The target, a LytR/AlgR family response regulator transcription factor from Weeksellaceae: MHNGYDEIIYIEAQGDYLKIVTKAGSYITLATLKSMENALVKTKLIKVQRSFIINTSFVRAINGNMIELDNGKSISISVNKKEELFRFLGLKQ

The starting binder, a nanobody (VHH): QVQLQESGGGLVQAGGSLRLSCAASGSLDISNIMGWYRQAPGKQREFVAISGGGRTFVAGSVKGRFTISRDNAKNTVYLQMNSLEPEDTAVYYCNVDYRAREYWGQGTQVTVSA

Backbone model:
């Protein structure tokens, strides 16, 4: 049984398209970040800034305002989004 | 694991044209995303154009003036820049996604004089 969302590491909006980065490779598709966010509502993928949705299962570390993902990608996050992420994951500082 | 070499930058007068090239090492195919980004002094790096999976996308600010193409046999992506404006002045970077990692070139300077 295949679940494509579990393979996604992050989604990046660039202009009129989305770049979808998975463990197997990267894909481009013509879609809005809003439509993708709506499709991901009950998943482990969350929006952490205007142009990025990340899969929390691939978070390796959070250092200051930077989220480091398992593939080496680093994405900045605001302080209030960081606190929301921690509350979402049940992690208290 | 992937090395990128950009070329083709330089100084050009407004209205002129340049063609940038970026050759990638490694075993890439049409499904690997290759593209161009640019950064003007004091500004954030911004998307210009990408190619992958047989599709291309170009930023709205350069649509109709810039064209991305690629030669998959040579692992090379090109950016044809026409009708250049001073606002296009920037360092242009090649980017490749390979095996879930991003690789970046060192950049090539494009300067458009009024």
């Amino acid at each position: 049984m295949h679940n494509g969302y579990d393979e996604i590491i992050y989604i990046e909006a660039q202009g009129d398209y989305l770049k979808i980065v998975t463990k197997a490779g990267s894909y481009i598709t013509l879609a809005t970040l809003k439509s993708m966010e709506n499709a991901l509502v009950k998943t482990k993928l969350i929006k952490v800034q205007r142009s990025f949705i990340i899969n929390t299962s691939f978070v390796r570390a959070i250092n200051g305002n930077m989220i480091e993902l398992d593939n080496g990608k680093s994405i900045s996050i605001s302080v209030n989004k960081k606190e929301e992420l921690f509350r979402f994951l049940g992690l208290k500082q | 694991q992937v090395q990128l070499q950009e070329s083709g930058g330089g100084l050009v007068q407004a209205g002129g044209s340049l063609r940038l090239s970026c050759a990638a090492s490694g075993s890439l195919d049409i499904s690997n995303i290759m593209g161009w980004y640019r950064q003007a002094p004091g500004k954030q790096r911004e998307f210009v154009a990408i190619s992958g999976g047989g599709r291309t996308f170009v930023a709205g600010s350069v649509k109709g003036r810039f064209t991305i193409s690629r030669d998959n046999a040579k692992n090379t992506v090109y950016l044809q820049m026409n009708s250049l404006e001073p606002e296009d002045t920037a360092v242009y970077y090649c980017n490749v996604d390979y095996r879930a990692r991003e690789y970046w070139g060192q950049g090539t300077q494009v300067t458009v004089s009024a």

The site lies mostly on the target's β-strands, where Tyr17 and Ile28 offer hydrophobic surface alongside Gln14, Lys19 and Ser26. The binder covers it with Ile33 in CDR1, Ile50 and Phe57 in CDR2, and framework residues Tyr37 and Phe47. In CDR3, Asp97 and Glu102 pair with target lysines, and Ala100 rests against a target loop. Residues are numbered sequentially along each chain, not by an antibody scheme.

All structures here are modeled, so read every effect on binding as a prediction. Each design is compared with the template, the best design so far.

## Design 1

F57L/A100Y/R101L weakens predicted binding. In the template, binder Phe57 packs against target Tyr17 and Ile28, Ala100 against target Lys23, and Arg101 only grazes target Asn71. The variant cannot be placed reliably on the target, so its contacts are unknown and no one substitution can be blamed.

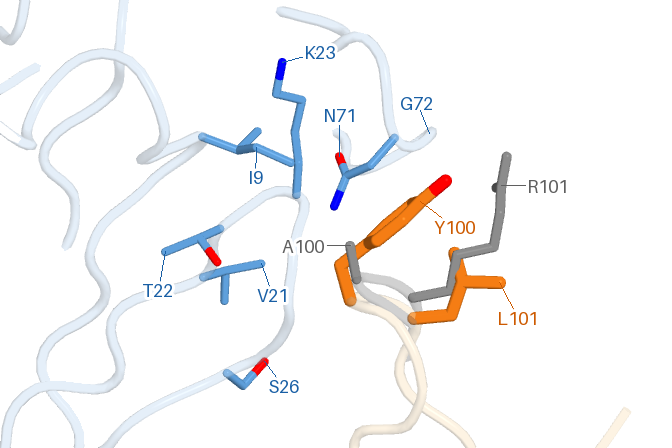
A100Y and R101L near target Lys23 and Asn71, with old side chains gray, new ones orange and target residues blue. Here and below, any dashes link polar atoms that lie close in one sampled model; only those that persist from model to model count as bonds in the text.

## Design 2

With I33M/F57I/A100Y, predicted binding is weaker. Binder Ile33 normally lies across target Lys19, Ser26, Tyr27 and Ile28. Methionine is more flexible, and a tyrosine at binder position 100 may crowd the target's Lys23 loop, but no dependable complex emerges to test either idea.

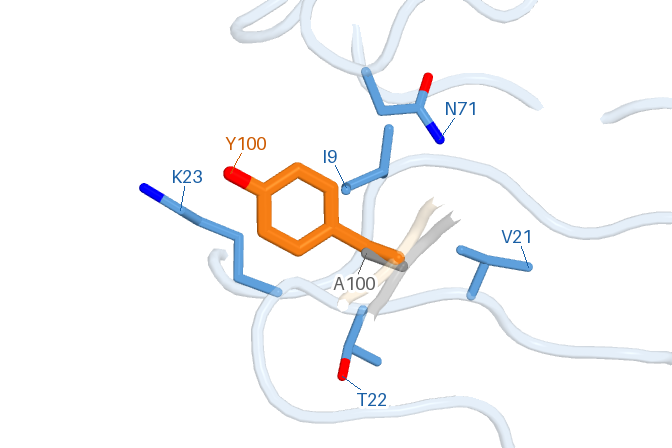
A100Y beside target Val21, Thr22, Lys23 and Asn71.

## Design 3

R55W alone gives weaker predicted binding. Binder Arg55, in CDR2, only brushes target Ile28, Thr29 and Leu30, yet the tryptophan variant has no well-defined placement. Such light contacts do not explain the loss.

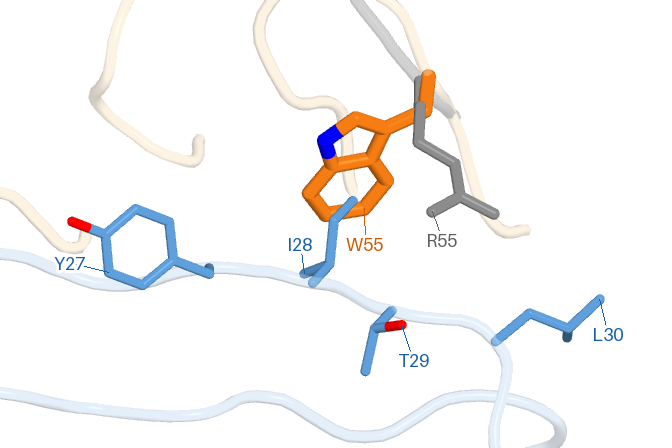
R55W overlaid on the template's pose, near target Ile28, Thr29 and Leu30.

## Design 4

Predicted binding weakens with R101Y/E102L. Binder Glu102 forms salt bridges with target Lys19 and Lys73, although it also sits near the like charge of target Glu12. The new contacts are uncertain, but leucine cannot pair with a lysine, and that loss plausibly outweighs any relief from repulsion.

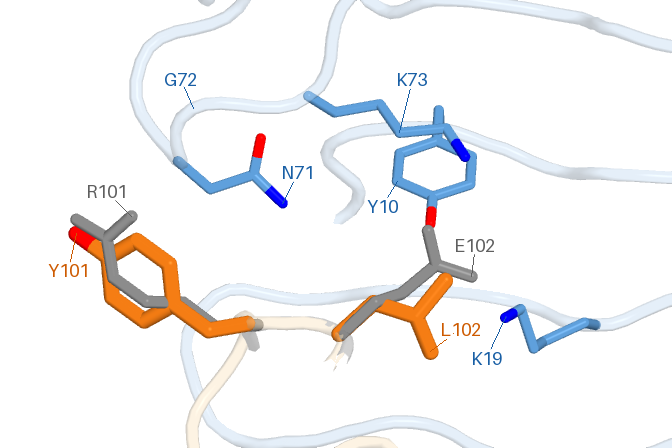
R101Y and E102L overlaid on the template's pose, near target Lys19, Asn71 and Lys73.

## Design 5

F57V/D97Q is predicted to bind more weakly. Binder Asp97 makes a salt bridge with target Lys19 and a hydrogen bond to target Ser26. Glutamine can hydrogen-bond but is longer and uncharged. That may matter, though the complex is unresolved and binder position 57 changes too.

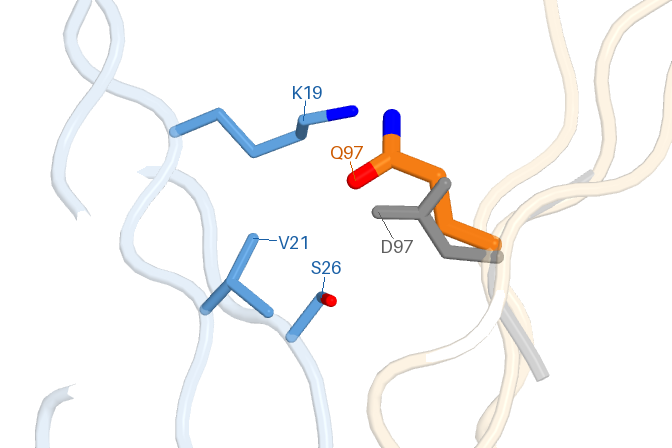
D97Q overlaid on the template's pose, with target Lys19, Val21 and Ser26.

## Design 6

A100W/E102Y also weakens predicted binding, leaving no trustworthy model of the interface. Both substitutions put aromatic rings into CDR3. Tryptophan needs far more room than alanine beside target Lys23, while tyrosine gives up the charge that paired with target Lys19 and Lys73. Either could be costly.

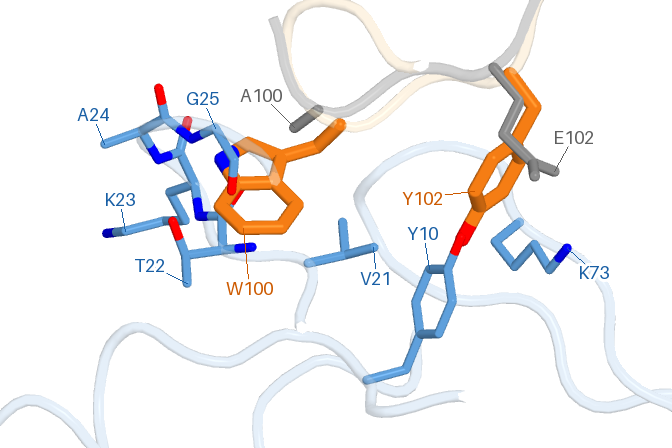
A100W and E102Y overlaid on the template's pose, near target Tyr10, Lys23 and Lys73.

## Design 7

For I33V/F57H/D97E, predicted binding is weaker. Valine shortens one hydrophobic side chain, histidine makes another more polar, and glutamate lengthens the acid facing target Lys19. Each looks modest, but together they leave the binder's position uncertain.

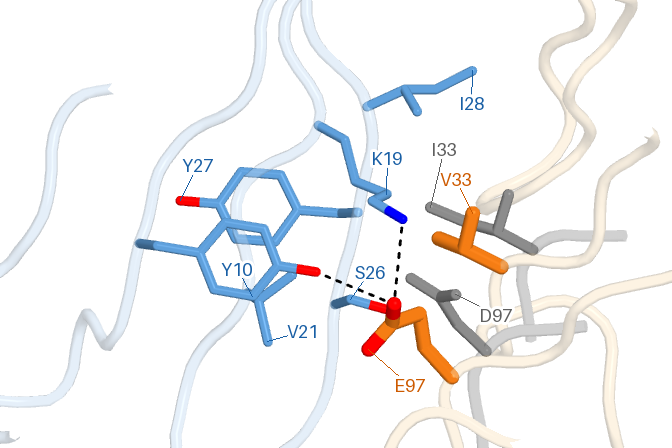
I33V and D97E with target Lys19, Ser26, Tyr27 and Ile28.

## Design 8

I33D/F57Y/A100I yields weaker predicted binding. Aspartate brings a charge to where binder Ile33 packed against target Tyr27 and Ile28, and shielding a charge from water is generally unfavorable. With three substitutions and no reliable structure, this remains one possible cause.

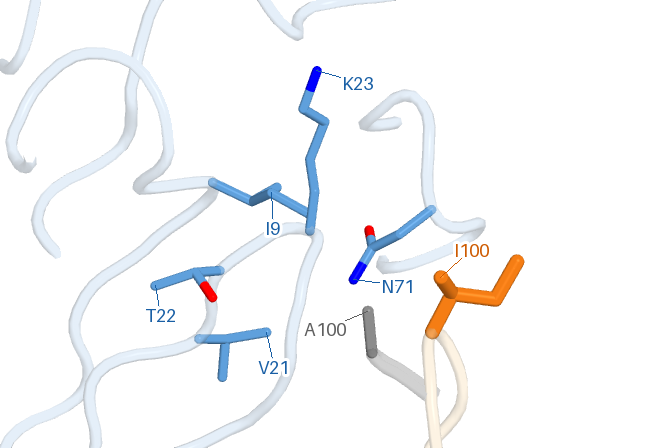
A100I overlaid on the template's pose, near target Val21, Lys23 and Asn71.

## Design 9

Predicted binding is weaker after F57E/N95W/R101Q. Glutamate replaces the binder ring that lay against target Tyr17 and Ile28, and tryptophan adds bulk in CDR3, where Asn95 scarcely reached target Lys19. The variant's contacts cannot be established, so the cause stays open.

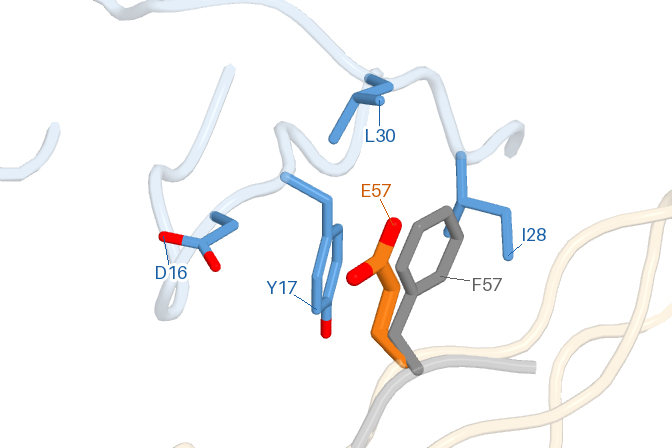
F57E overlaid on the template's pose, with target Asp16, Tyr17 and Ile28.

## Design 10

D97E by itself weakens predicted binding, and the binder no longer settles into a clear position. This isolates one substitution from design 7. The charge is unchanged and the side chain only one methylene longer, which suggests that reaching target Lys19 and Ser26 together depends on aspartate's geometry.

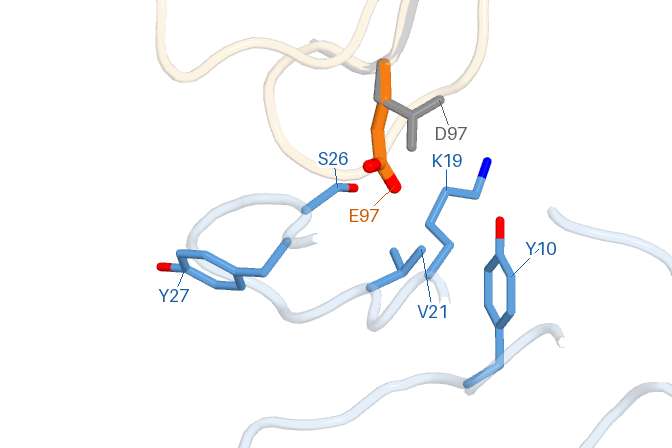
D97E overlaid on the template's pose, near target Lys19 and Ser26.

## Design 11

A100I/R101H leads to weaker predicted binding, with no dependable view of the new contacts. Binder Arg101 hardly engages the target, whereas Ala100 lies close enough for its backbone to hydrogen-bond to target Asn71. A branched isoleucine may not fit there, although the histidine could also contribute.

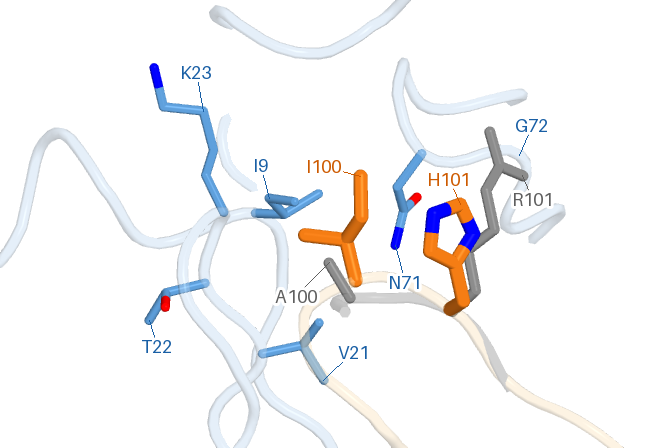
A100I and R101H overlaid on the template's pose, near target Thr22, Lys23 and Asn71.

## Design 12

With I33L/D97I, predicted binding weakens and the interface is poorly defined. Leucine preserves the size and hydrophobicity of binder Ile33. Isoleucine at binder position 97, however, can supply neither the salt bridge to target Lys19 nor the hydrogen bond to target Ser26, making it the likelier cause.

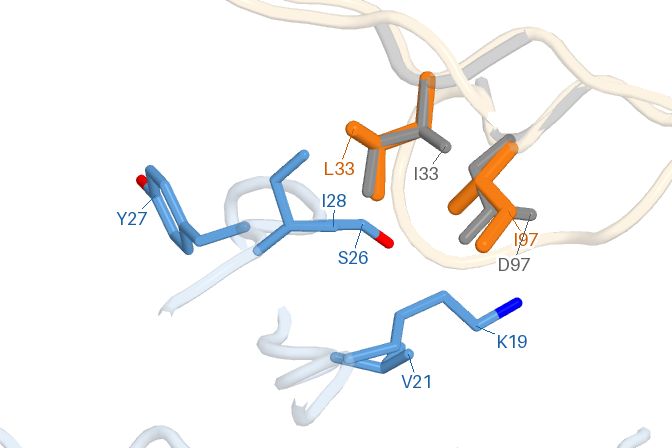
I33L and D97I overlaid on the template's pose, with target Lys19, Ser26 and Ile28.

## Design 13

The single substitution I33F gives weaker predicted binding. Phenylalanine is still hydrophobic, so its large, flat ring may simply fit poorly against target Lys19, Ser26, Tyr27 and Ile28. No reliable complex confirms this, and the starting binder remains the template.

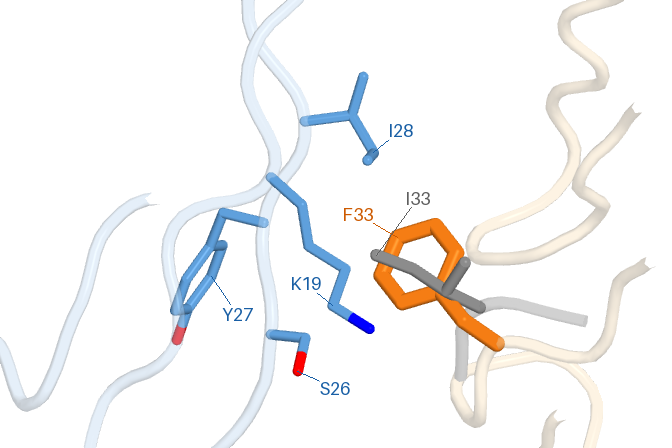
I33F with target Lys19, Ser26, Tyr27 and Ile28.

## Design 14

F57N/A100S strengthens predicted binding. Binder Asn57 still packs against target Tyr17 and trades contact with target Ile28 for a hydrogen bond to the backbone of target Gln14. Binder Ser100 keeps the backbone bond to target Asn71, while its hydroxyl bonds to the target backbone at Thr22, Lys23 and Gly25. Nearby, binder Phe47, Arg55 and Glu102 gain packing against target Gly15, Ile28 and Lys73, respectively.

Small polar side chains appear well suited to these accessible backbone groups, though neither substitution can be credited alone. Both enter the template.

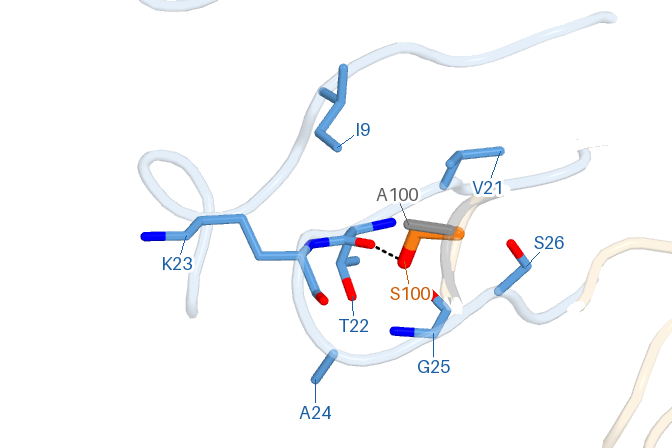
A100S beside target Thr22, Lys23, Ala24 and Gly25.

## Design 15

N95K/R101Q makes predicted binding weaker. Binder Gln101 gains a hydrogen bond to the backbone of target Asn71, and binder Arg55 now meets target Tyr17. However, binder Lys95 puts a positive charge near target Lys19, and binder Asp97 loses its hydrogen bond to target Ser26. The repulsion and lost bond probably outweigh the gains.

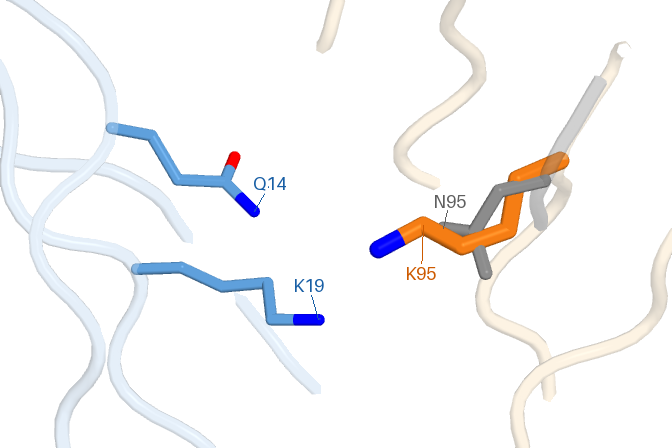
N95K with target Gln14 and Lys19.

## Design 16

Predicted binding is much weaker with I33E/I50Q/S100L. Binder Ile33 and Ile50 both touch target Ile28 in the template, and here one becomes charged and the other polar. Leucine also replaces the Ser100 hydroxyl with bulk that cannot hydrogen-bond to the target loop. No credible complex results, and the effects cannot be separated.

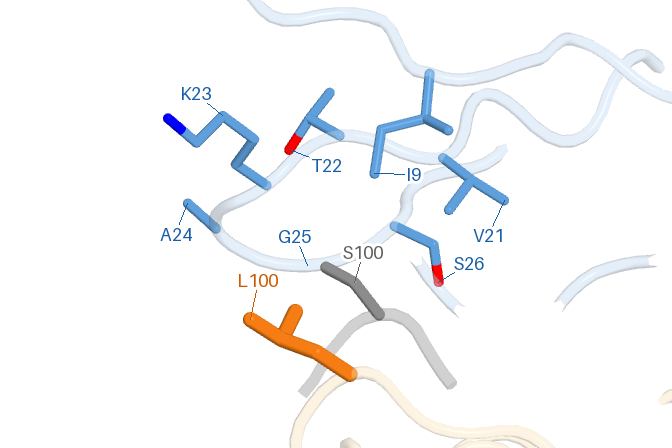
S100L beside target Thr22, Lys23 and Gly25.

## Design 17

I33V/G52L/S100E greatly weakens predicted binding. Valine trims binder position 33, and leucine adds a side chain in CDR2, where Gly52 just skimmed target Ile28. Glutamate is longer than serine and, when charged, cannot donate hydrogen bonds to the target loop's carbonyls. Any of these could matter, as the new interface is undetermined.

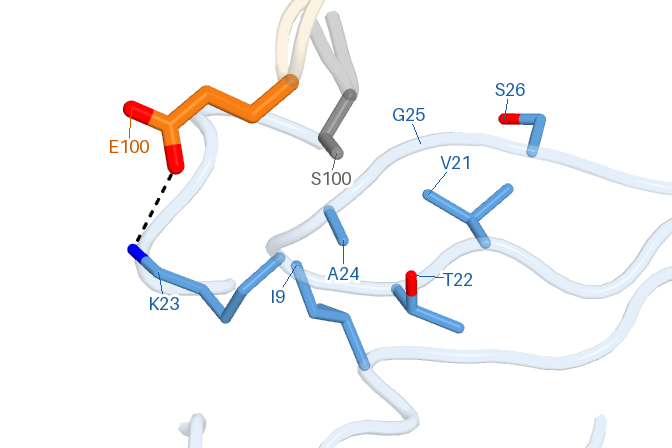
S100E near the target segment from Val21 to Ser26.

## Design 18

With I33L alone, predicted binding is stronger. Binder Leu33 meets the same target residues as isoleucine did: Lys19, Ser26, Tyr27 and Ile28. Elsewhere, binder Phe47 and Asp97 lose packing against target Gly15 and Lys19, respectively, and a salt bridge from binder Lys63 to target Asp16 disappears.

These contacts do not explain the gain, though leucine's different branching may fit the surface better. The result also supports suspecting D97I in design 12, albeit on a different template. Leu33 is carried forward.

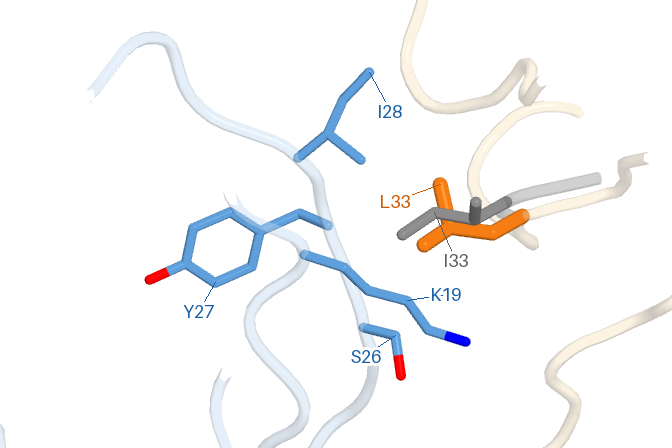
I33L with target Lys19, Ser26, Tyr27 and Ile28.

## Design 19

I50N/N57P/R99G makes predicted binding much stronger. Binder Asn50 retains contact with target Ile28 and adds packing and a hydrogen bond to target Gln14. Binder Pro57 gives up asparagine's bond to that glutamine's backbone but lies against target Gln14, Tyr17 and Ile28. Binder position 99, in CDR3, makes no lasting target contact as either arginine or glycine.

Binder Tyr37 and Arg55 gain packing against target Glu12 and Tyr17, respectively, and binder Lys63 again pairs with target Asp16. In exchange, binder Arg55 and Ser100 lose hydrogen bonds to the target backbone at Ile28 and Lys23, respectively, and binder Asp97 stops packing against target Ser26. A closer fit around target Gln14 may explain the gain, but an indirect effect of Gly99 cannot be excluded. All three substitutions are kept.

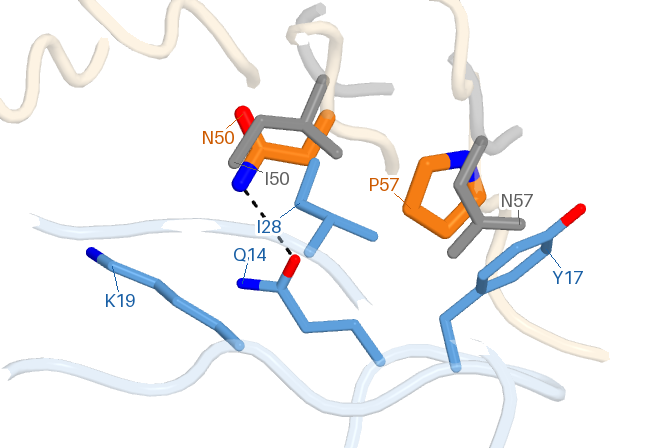
I50N and N57P with target Gln14, Tyr17, Lys19 and Ile28.

## The resulting binder

Design 19 is the best overall, carrying I33L/I50N/F57P/R99G/A100S relative to the start. Its predicted binding is much stronger than the starting binder's, and its interface is modeled with confidence.

Its sequence: QVQLQESGGGLVQAGGSLRLSCAASGSLDISNLMGWYRQAPGKQREFVANSGGGRTPVAGSVKGRFTISRDNAKNTVYLQMNSLEPEDTAVYYCNVDYGSREYWGQGTQVTVSA

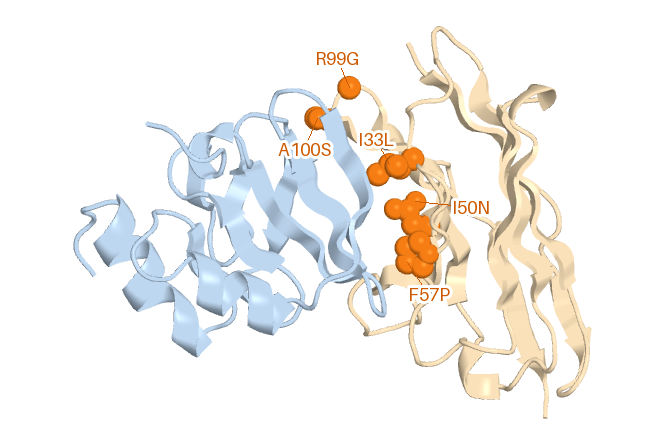
The whole final complex, with the target pale blue, the binder pale orange and side chains that differ from the start as orange spheres.

## What this target wants

The predictions favor a medium-sized aliphatic side chain at binder position 33, lying across target Lys19 and Ser26 to Ile28. Leucine does better than isoleucine, and phenylalanine worse. Around target Gln14, Tyr17 and Ile28, they favor a compact hydrogen-bonding residue at binder position 50 and close packing at 57, supplied by asparagine and proline, which were tested only together with Gly99. Binder Tyr37, Phe47 and Arg55 complete this patch, with Lys63 pairing with target Asp16.

In CDR3, the favored design keeps Asp97 and Glu102 facing target Lys19, with Glu102 also reaching target Lys73. At binder position 97, even glutamate weakens predicted binding. Position 100 appears to suit a small hydrogen-bond donor such as serine, which can reach the target loop's backbone. Every design with a larger residue there fares worse, though always alongside other substitutions.

The predictions argue against tryptophan at binder position 55. Less directly, they also discourage removing the CDR3 acids, putting an acid at binder position 33, or placing a positive charge at 95, next to target Lys19.